Designing a nanobody against the XisI protein

Target, the XisI protein from Bacteroidota: MAKALKYEKAIINFLNEYSQIKPYGFKNVNNQVIIDKKNQHYQLIRVGWHERKHVHYAVFHFDIIDGKIWIQQNRTDRPVVDELVELGIPEKDIVVACFTPVEMPEQAAA

Starting nanobody, numbered sequentially along the chain: QVQLQESGGGLVAAGGSLRLSCAASGNDDPIFYMGWYRQAPGKERELVASIGALGIANYADSVKGRFTISRDNAKNTVYLAMASLKPEDTAVYYCAASEGVIINSLPLSESDYDYWGQGTQVTVSS

Predicted complex (target, then binder):
Amino acid sequence: MAKALKYEKAIINFLNEYSQIKPYGFKNVNNQVIIDKKNQHYQLIRVGWHERKHVHYAVFHFDIIDGKIWIQQNRTDRPVVDELVELGIPEKDIVVACFTPVEMPEQAAA
Amino acid sequence: QVQLQESGGGLVAAGGSLRLSCAASGNDDPIFYMGWYRQAPGKERELVASIGALGIANYADSVKGRFTISRDNAKNTVYLAMASLKPEDTAVYYCAASEGVIINSLPLSESDYDYWGQGTQVTVSS
Repeated sequence: MAKALKYEKAIINFLNEYSQIKPYGFKNVNNQVIIDKKNQHYQLIRVGWHERKHVHYAVFHFDIIDGKIWIQQNRTDRPVVDELVELGIPEKDIVVACFTPVEMPEQAAA
Repeated sequence: QVQLQESGGGLVAAGGSLRLSCAASGNDDPIFYMGWYRQAPGKERELVASIGALGIANYADSVKGRFTISRDNAKNTVYLAMASLKPEDTAVYYCAASEGVIINSLPLSESDYDYWGQGTQVTVSS
């Protein structure tokens, strides 16, 4: 649990910092940080309208599962693994789960 | 406990340049936010620039286009490159650092910074 609290703080601050980046050309679209601390789900989403198209998608989705950070979504070109490592998170505790199928352990968010 | 050591202050002619540095040490947790504040005589301390661990910077309007904040995460060091200096930039410059916040409060307020340097004097002569 002590690791999970440290990793949670890192994720929240990562998402908060990135949320300051306004979508270029998307004046009616906002970033929203959504934090479920109990079930350890953390998202940055974009919500709004671009012209006539409704925008609603996760930019980032992180979970903490069994003391590891799972990158469930990254729709950016940022090197998220490297950035998390610079924040003091060991690479062995980071699972990239958004490019190829990865079996999750029993879901902590049950 | 985190300690911040500033360097690079001094006297410079108007139109000149200076580069401030601030090295952080003694942290157990990552330092997510670093920044520079300044206080001129008789004025309140004000934000100059701040930067997060991802490299996203914020600037006071009075310094935009003249000052550049940057950061080296491997060295826990933040820099302030100051160009086109004006007498109005004369102040004591303080380095500030935060190990982060738990709720959305960006941009950080002054009270959200946990650690402060002792300050370095910048004097711009006319």

All structures and binding effects here are computed estimates that would need experiments to confirm them.

1. Q: What does Asp28Tyr + Asp29Glu + Gly52Glu do in the nanobody's CDR1 and CDR2 loops? A: It is predicted to destabilize the complex greatly, so the starting design remains the parent sequence. Both aspartates only graze target Lys6, while the Gly52 backbone hydrogen-bonds to target Glu17. The variant has no reliable pose. A glutamate at 52 may crowd and repel Glu17, but its effect cannot be separated from the others.

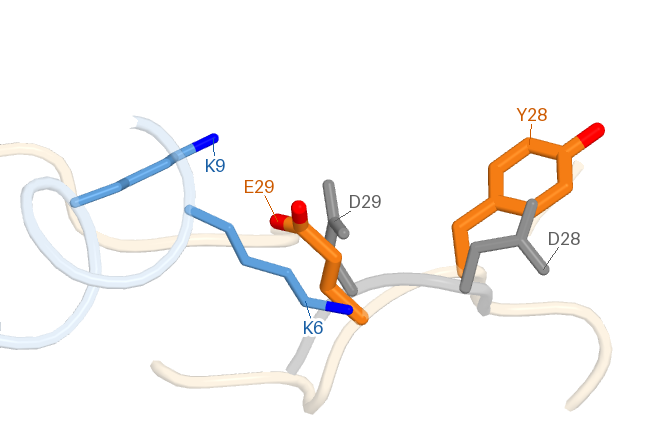
Asp28Tyr + Asp29Glu is overlaid on the parent pose near target Lys6 and Lys9, with old side chains gray, new ones orange and target residues blue. The close-ups each come from a single predicted structure, whose polar contacts are dashed; the discussion ignores those that don't recur across predictions.

2. Q: How does Phe32Tyr + Tyr33Arg + Asn104Asp fare? A: This variant is predicted to bind far more weakly and is dropped. In the parent's CDR1, Phe32 rests against target Lys9, Ala10, Asn13 and Leu87, and Tyr33 packs against and hydrogen-bonds to Asn13. Asn104 in CDR3 hardly meets the target. No dependable pose emerges, though disturbing the aromatic pair is a plausible cause.

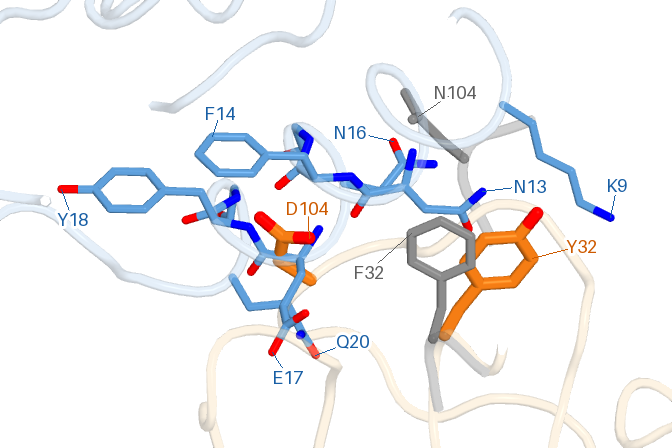
Phe32Tyr + Asn104Asp is overlaid on the parent pose near target Asn13, Phe14 and Asn16.

3. Q: What follows from Ala53Gly + Asn104Tyr + Leu106Val? A: Binding is predicted to diminish sharply, and the parent sequence stays. Ala53 in CDR2 offers a backbone hydrogen bond to target Glu17, and Leu106 in CDR3 lies against target Asn16 and Gln20. Glycine might loosen the loop, valine might fall short, or tyrosine might crowd the edge, but the variant's placement is too uncertain to tell.

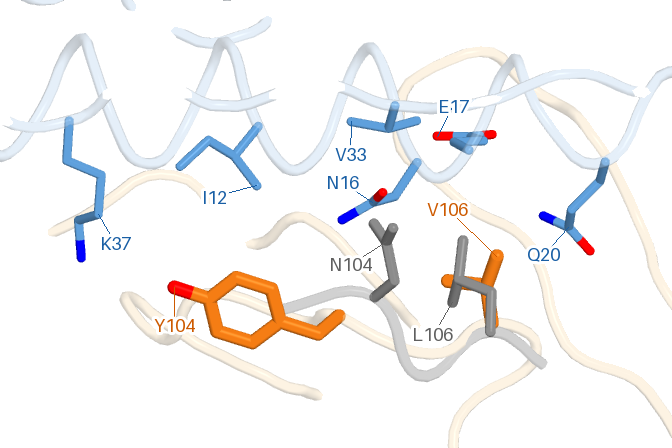
Asn104Tyr + Leu106Val is shown with target Asn16, Gln20 and Val33.

4. Q: What about Phe32Leu + Gly100Pro? A: The pair is predicted to bind much worse and is discarded. Leucine removes the ring lying between target Asn13 and Leu87. Proline restricts the CDR3 backbone where Gly100 brushes target Lys9 and Asn13. Either could explain why the model finds no convincing pose.

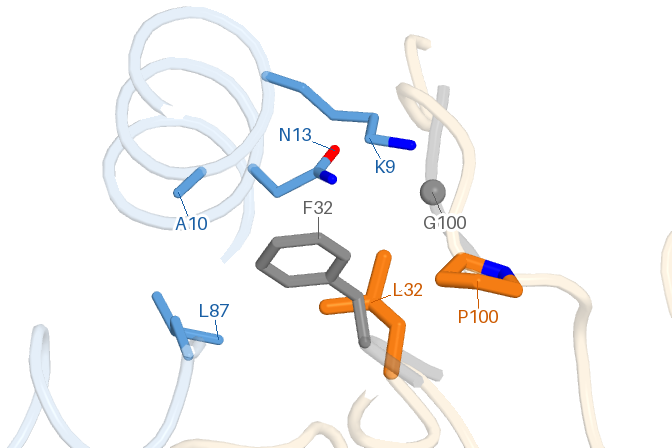
Phe32Leu + Gly100Pro appears with target Lys9, Ala10, Asn13 and Leu87.

5. Q: How does Pro30Ile + Asn58Tyr affect the complex? A: It is predicted to stabilize it, and the variant becomes the parent sequence. In CDR1, Pro30 packs only against target Leu87, whereas Ile30 also reaches Lys6 and Ile89. In CDR2, Tyr58 gives up the hydrogen bond from Asn58 to target Gln20. Elsewhere, binder Phe32 gains target Phe14 and binder Ala53 gains Leu87, while binder Gly52 and Asn73 lose hydrogen bonds. Fuller coverage of a hydrophobic patch probably outweighs the losses, although neither substitution is tested alone.

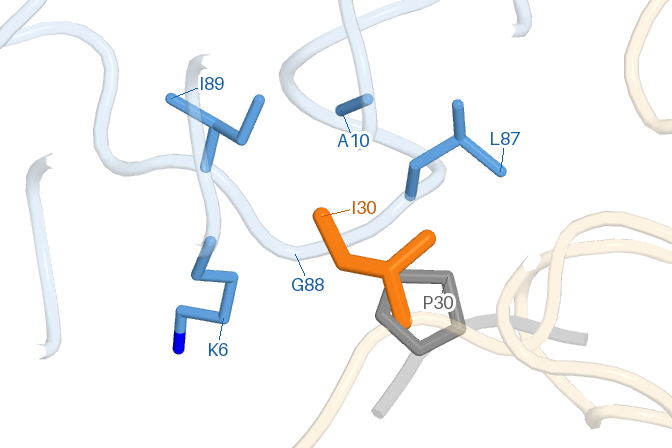
Pro30Ile is shown with target Lys6, Leu87 and Ile89.

6. Q: What does Gly100Lys do on its own? A: The nanobody is predicted to bind more tightly, so the substitution is carried forward. A glancing CDR3 contact becomes a backbone hydrogen bond to target Asn13. Binder Ile102 takes over Val101's backbone bond to Asn13 and leaves target Ile12, while Val101 settles against target Lys9 and Ile12. With no salt bridge from the new lysine, the benefit seems to come from a shift in the loop.

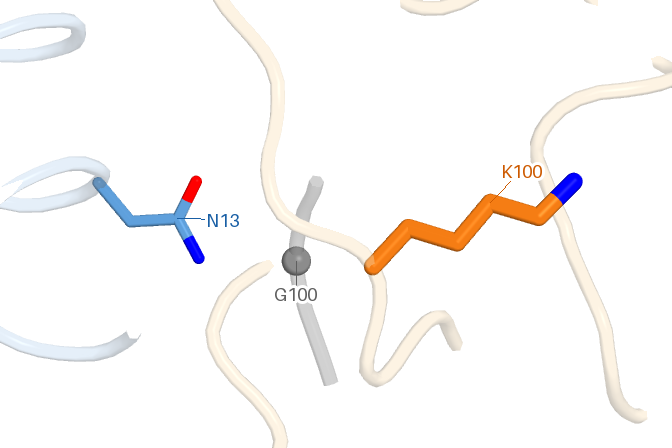
Gly100Lys appears beside target Asn13.

7. Q: Where does Tyr33Val + Ile56Thr + Lys100Asn lead? A: It is predicted to diminish binding and is not kept. Val33 and Asn100 both lose their predecessors' hydrogen bonds to target Asn13. In CDR2, Thr56 adds a hydrogen bond to target Glu17 but lacks isoleucine's packing against target Ile21. The new polar contact apparently cannot repay these losses.

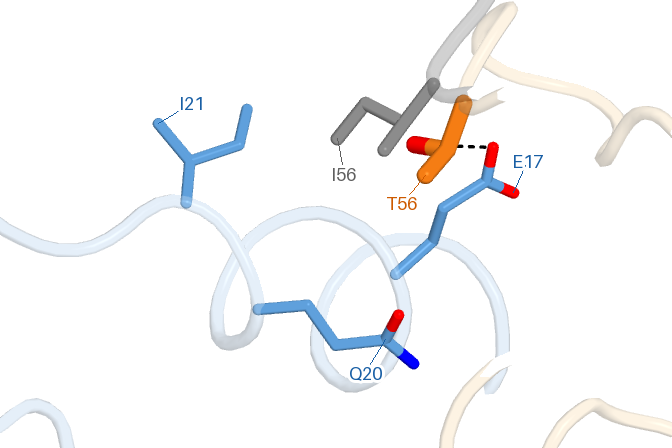
Ile56Thr is shown with target Glu17, Gln20 and Ile21.

8. Q: What happens with Phe32Tyr + Tyr33Arg + Leu106Arg? A: The variant is predicted to bind far worse, leaving the parent sequence in place. Tyr32 keeps target Asn13 and Leu87 but trades Phe14 and Glu17 for Lys9. Arg33 loses the hold on Asn13 and forms no salt bridge with nearby Glu17. Arg106 abandons leucine's contacts with target Asn16, Glu17 and Gln20. Flexible, charged side chains seem poor replacements for this packing.

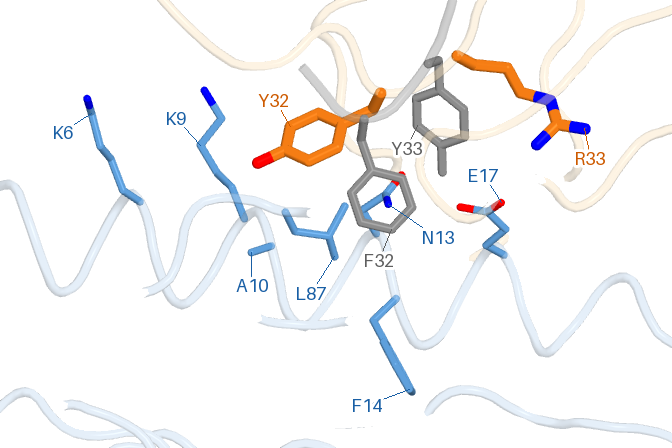
Phe32Tyr + Tyr33Arg appears with target Lys9, Asn13, Phe14, Glu17 and Leu87.

9. Q: What is the effect of Ile56Phe + Glu99Thr? A: It is predicted to destabilize the complex severely and is set aside. Phe56 still meets target Glu17 and Ile21 but loses the backbone hydrogen bond to Glu17. In CDR3, Thr99 gains a backbone bond to target Lys9, where Glu99 has no lasting contact. Binder Ile30 slips off target Ile89, and binder Phe32 off Phe14 and Glu17, suggesting that the bulky new ring may shift the nanobody.

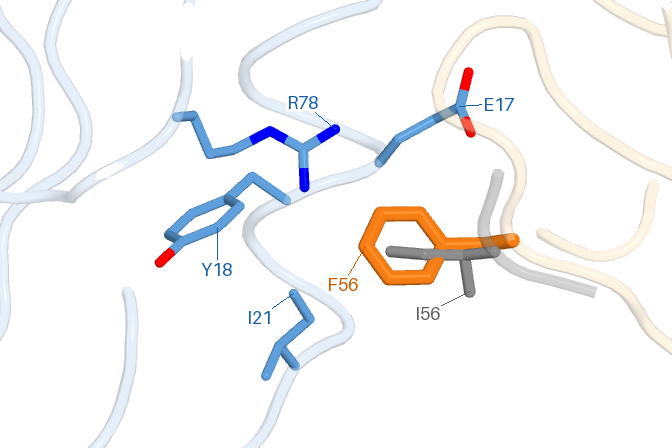
Ile56Phe is shown with target Glu17, Tyr18, Ile21 and Arg78.

10. Q: How does Glu99Thr + Lys100Gly + Ser105Pro in CDR3 compare? A: It is predicted to boost binding and becomes the parent sequence. Thr99 again bonds to target Lys9, and Gly100 retains the backbone bond to target Asn13, so that bond does not require lysine. Unlike serine, Pro105 nestles against target Asn16 and Gln20, and its ring may steady the loop. These gains seem to offset hydrogen bonds lost at binder Tyr33 and Asn104. Credit cannot be divided, but Thr99's presence here points to Phe56 as the previous variant's likelier problem.

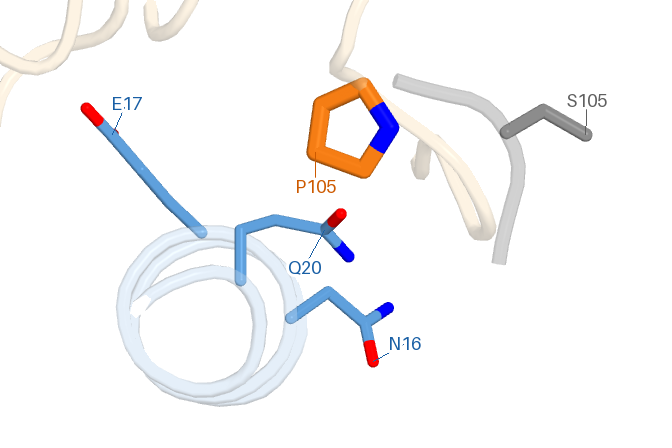
Ser105Pro appears near target Asn16, Glu17 and Gln20, with the old binder overlaid on the new pose.

11. Q: What does Asp29Tyr + Ile31Met + Phe32Leu do in CDR1? A: This variant is predicted to bind much more weakly and is dropped. In the parent sequence, Asp29 now forms a salt bridge with target Lys9, Ile31 skims target Leu87, and Phe32 spans target Ala10, Asn13, Phe14, Glu17 and Leu87. No trustworthy pose remains, perhaps because the charge and the ring are both gone.

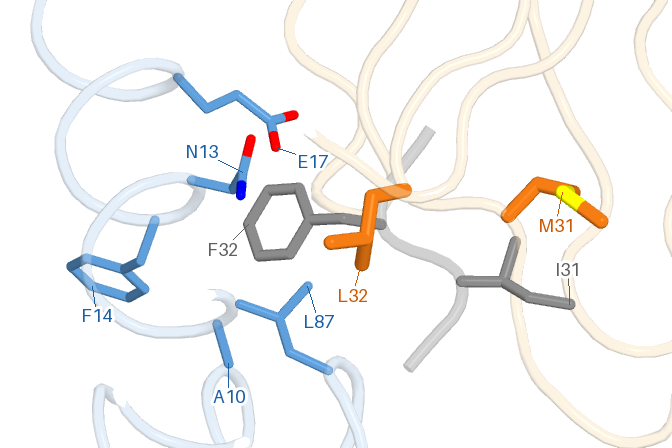
Ile31Met + Phe32Leu is shown with target Ala10, Phe14 and Leu87.

12. Q: What about Tyr33His alone? A: Binding is predicted to diminish greatly, so tyrosine stays. Tyr33 hydrogen-bonds to the backbone of target Asn13 and lies across Asn13 and Glu17, whereas histidine only grazes Asn13. The smaller ring probably lacks the reach to supply both the bond and the packing.

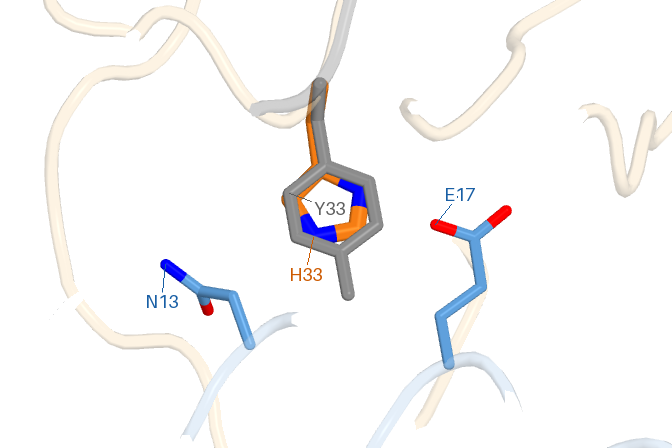
Tyr33His appears with target Asn13 and Glu17.

13. Q: How does Phe32Ser + Gly55His + Ile56Lys turn out? A: It is predicted to bind far worse and is not adopted. The CDR2 backbone at Gly55 and Ile56 hydrogen-bonds to target Glu17, and Ile56 covers target Ile21. The variant cannot be placed reliably. Histidine and lysine may disturb this turn, while serine removes most of Phe32's packing surface.

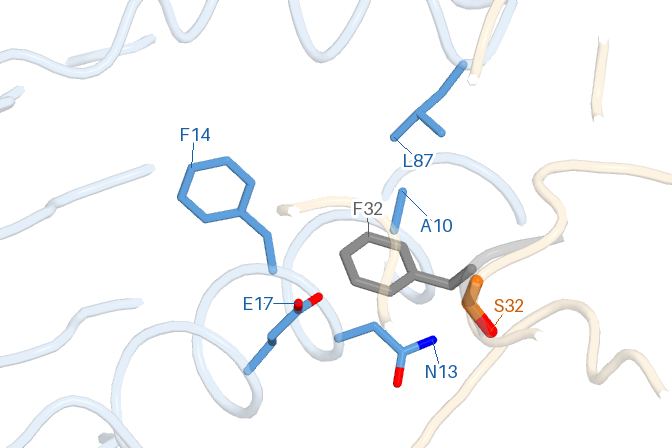
Phe32Ser is overlaid on the parent pose near target Asn13, Phe14 and Leu87.

14. Q: What comes of Ile30Asp + Phe32Asp + Leu54Glu? A: Together they are predicted to destabilize the complex strongly, and the parent sequence stands. Ile30 and Phe32 cover the patch around target Leu87. Leu54 in CDR2 fits against target Phe14, Glu17, Tyr18 and Arg78, with backbone bonds to Glu17 and Arg78. The variant has no settled pose, plausibly because carboxylates are costly to bury, especially beside Glu17.

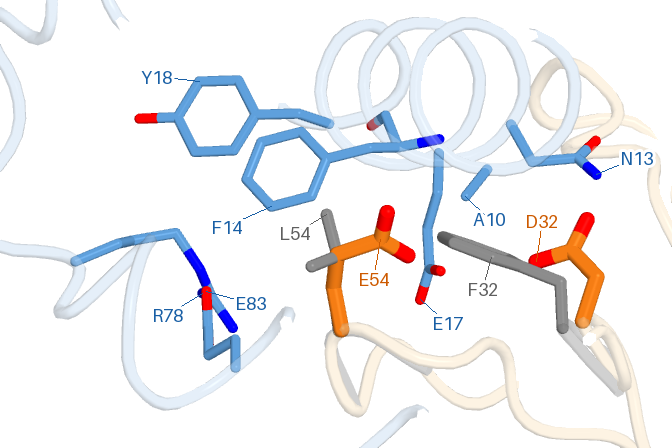
Phe32Asp + Leu54Glu is overlaid on the parent pose near target Phe14, Glu17 and Arg78.

15. Q: How does Phe32Trp + Leu54Asp + Ile103Leu fare? A: The nanobody is predicted to bind far more weakly, so none is kept. Without a credible pose, the reasons are tentative. Tryptophan may be too large for Phe32's site, and aspartate brings negative charge toward target Glu17. Ile103 in CDR3 only brushes target Asn16 and Gln20, making its replacement a less likely cause.

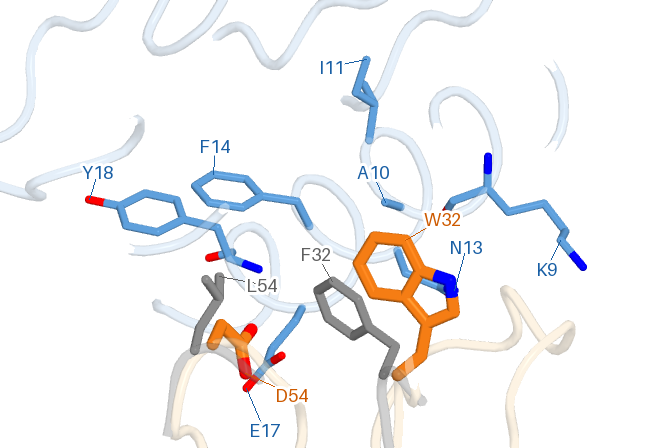
Phe32Trp + Leu54Asp is overlaid on the parent pose near target Ala10, Phe14 and Glu17.

16. Q: What happens with Asp29Gly + Leu54Pro? A: This pair is predicted to bind much worse and is discarded. Glycine removes the salt bridge to target Lys9. Proline lacks both leucine's reach and the backbone NH needed to donate a hydrogen bond to target Glu17. Either loss could account for the absence of a well-defined pose.

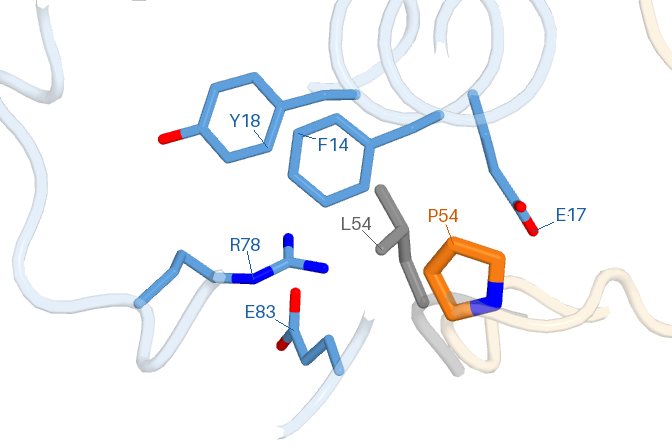
Leu54Pro is shown with target Phe14, Glu17, Tyr18 and Arg78.

The best design is variant 10, which carries Pro30Ile + Asn58Tyr + Glu99Thr + Ser105Pro and is predicted to bind far more tightly than the start, with a confidently modelled interface: QVQLQESGGGLVAAGGSLRLSCAASGNDDIIFYMGWYRQAPGKERELVASIGALGIAYYADSVKGRFTISRDNAKNTVYLAMASLKPEDTAVYYCAASTGVIINPLPLSESDYDYWGQGTQVTVSS

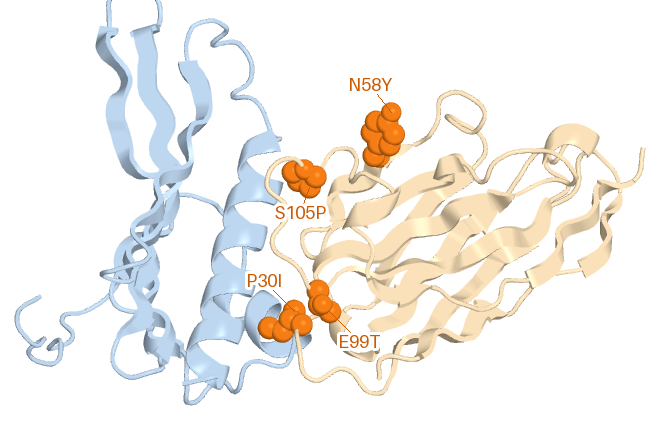
The whole complex shows the target in pale blue and the nanobody in pale orange, with side chains that differ from the start as orange spheres.

Against this largely helical site, the predictions favor hydrophobic packing supported by backbone hydrogen bonds. In CDR1, they favor an acidic residue at 29 beside target Lys9, isoleucine at 30 over target Leu87 and Ile89, phenylalanine at 32 against target Phe14, and tyrosine at 33 across target Asn13. Of these, only Tyr33 is tested in isolation. In CDR2, the backbone from 53 to 56 holds target Glu17, with aliphatic Leu54 and Ile56 packing around it. In CDR3, the backbone at 99, 100 and 102 bonds along target Lys9, Asn13 and Asn16, while nonpolar Val101, Pro105 and Leu106 supply packing.

The predictions disfavor replacing either aromatic residue at binder positions 32 and 33, putting charge at 30, 52, 54, 56 or 106, adding a bulky ring at 56, or placing proline at 54 or 100. Most of these cautions come from combined substitutions, so the cost of each alone remains uncertain.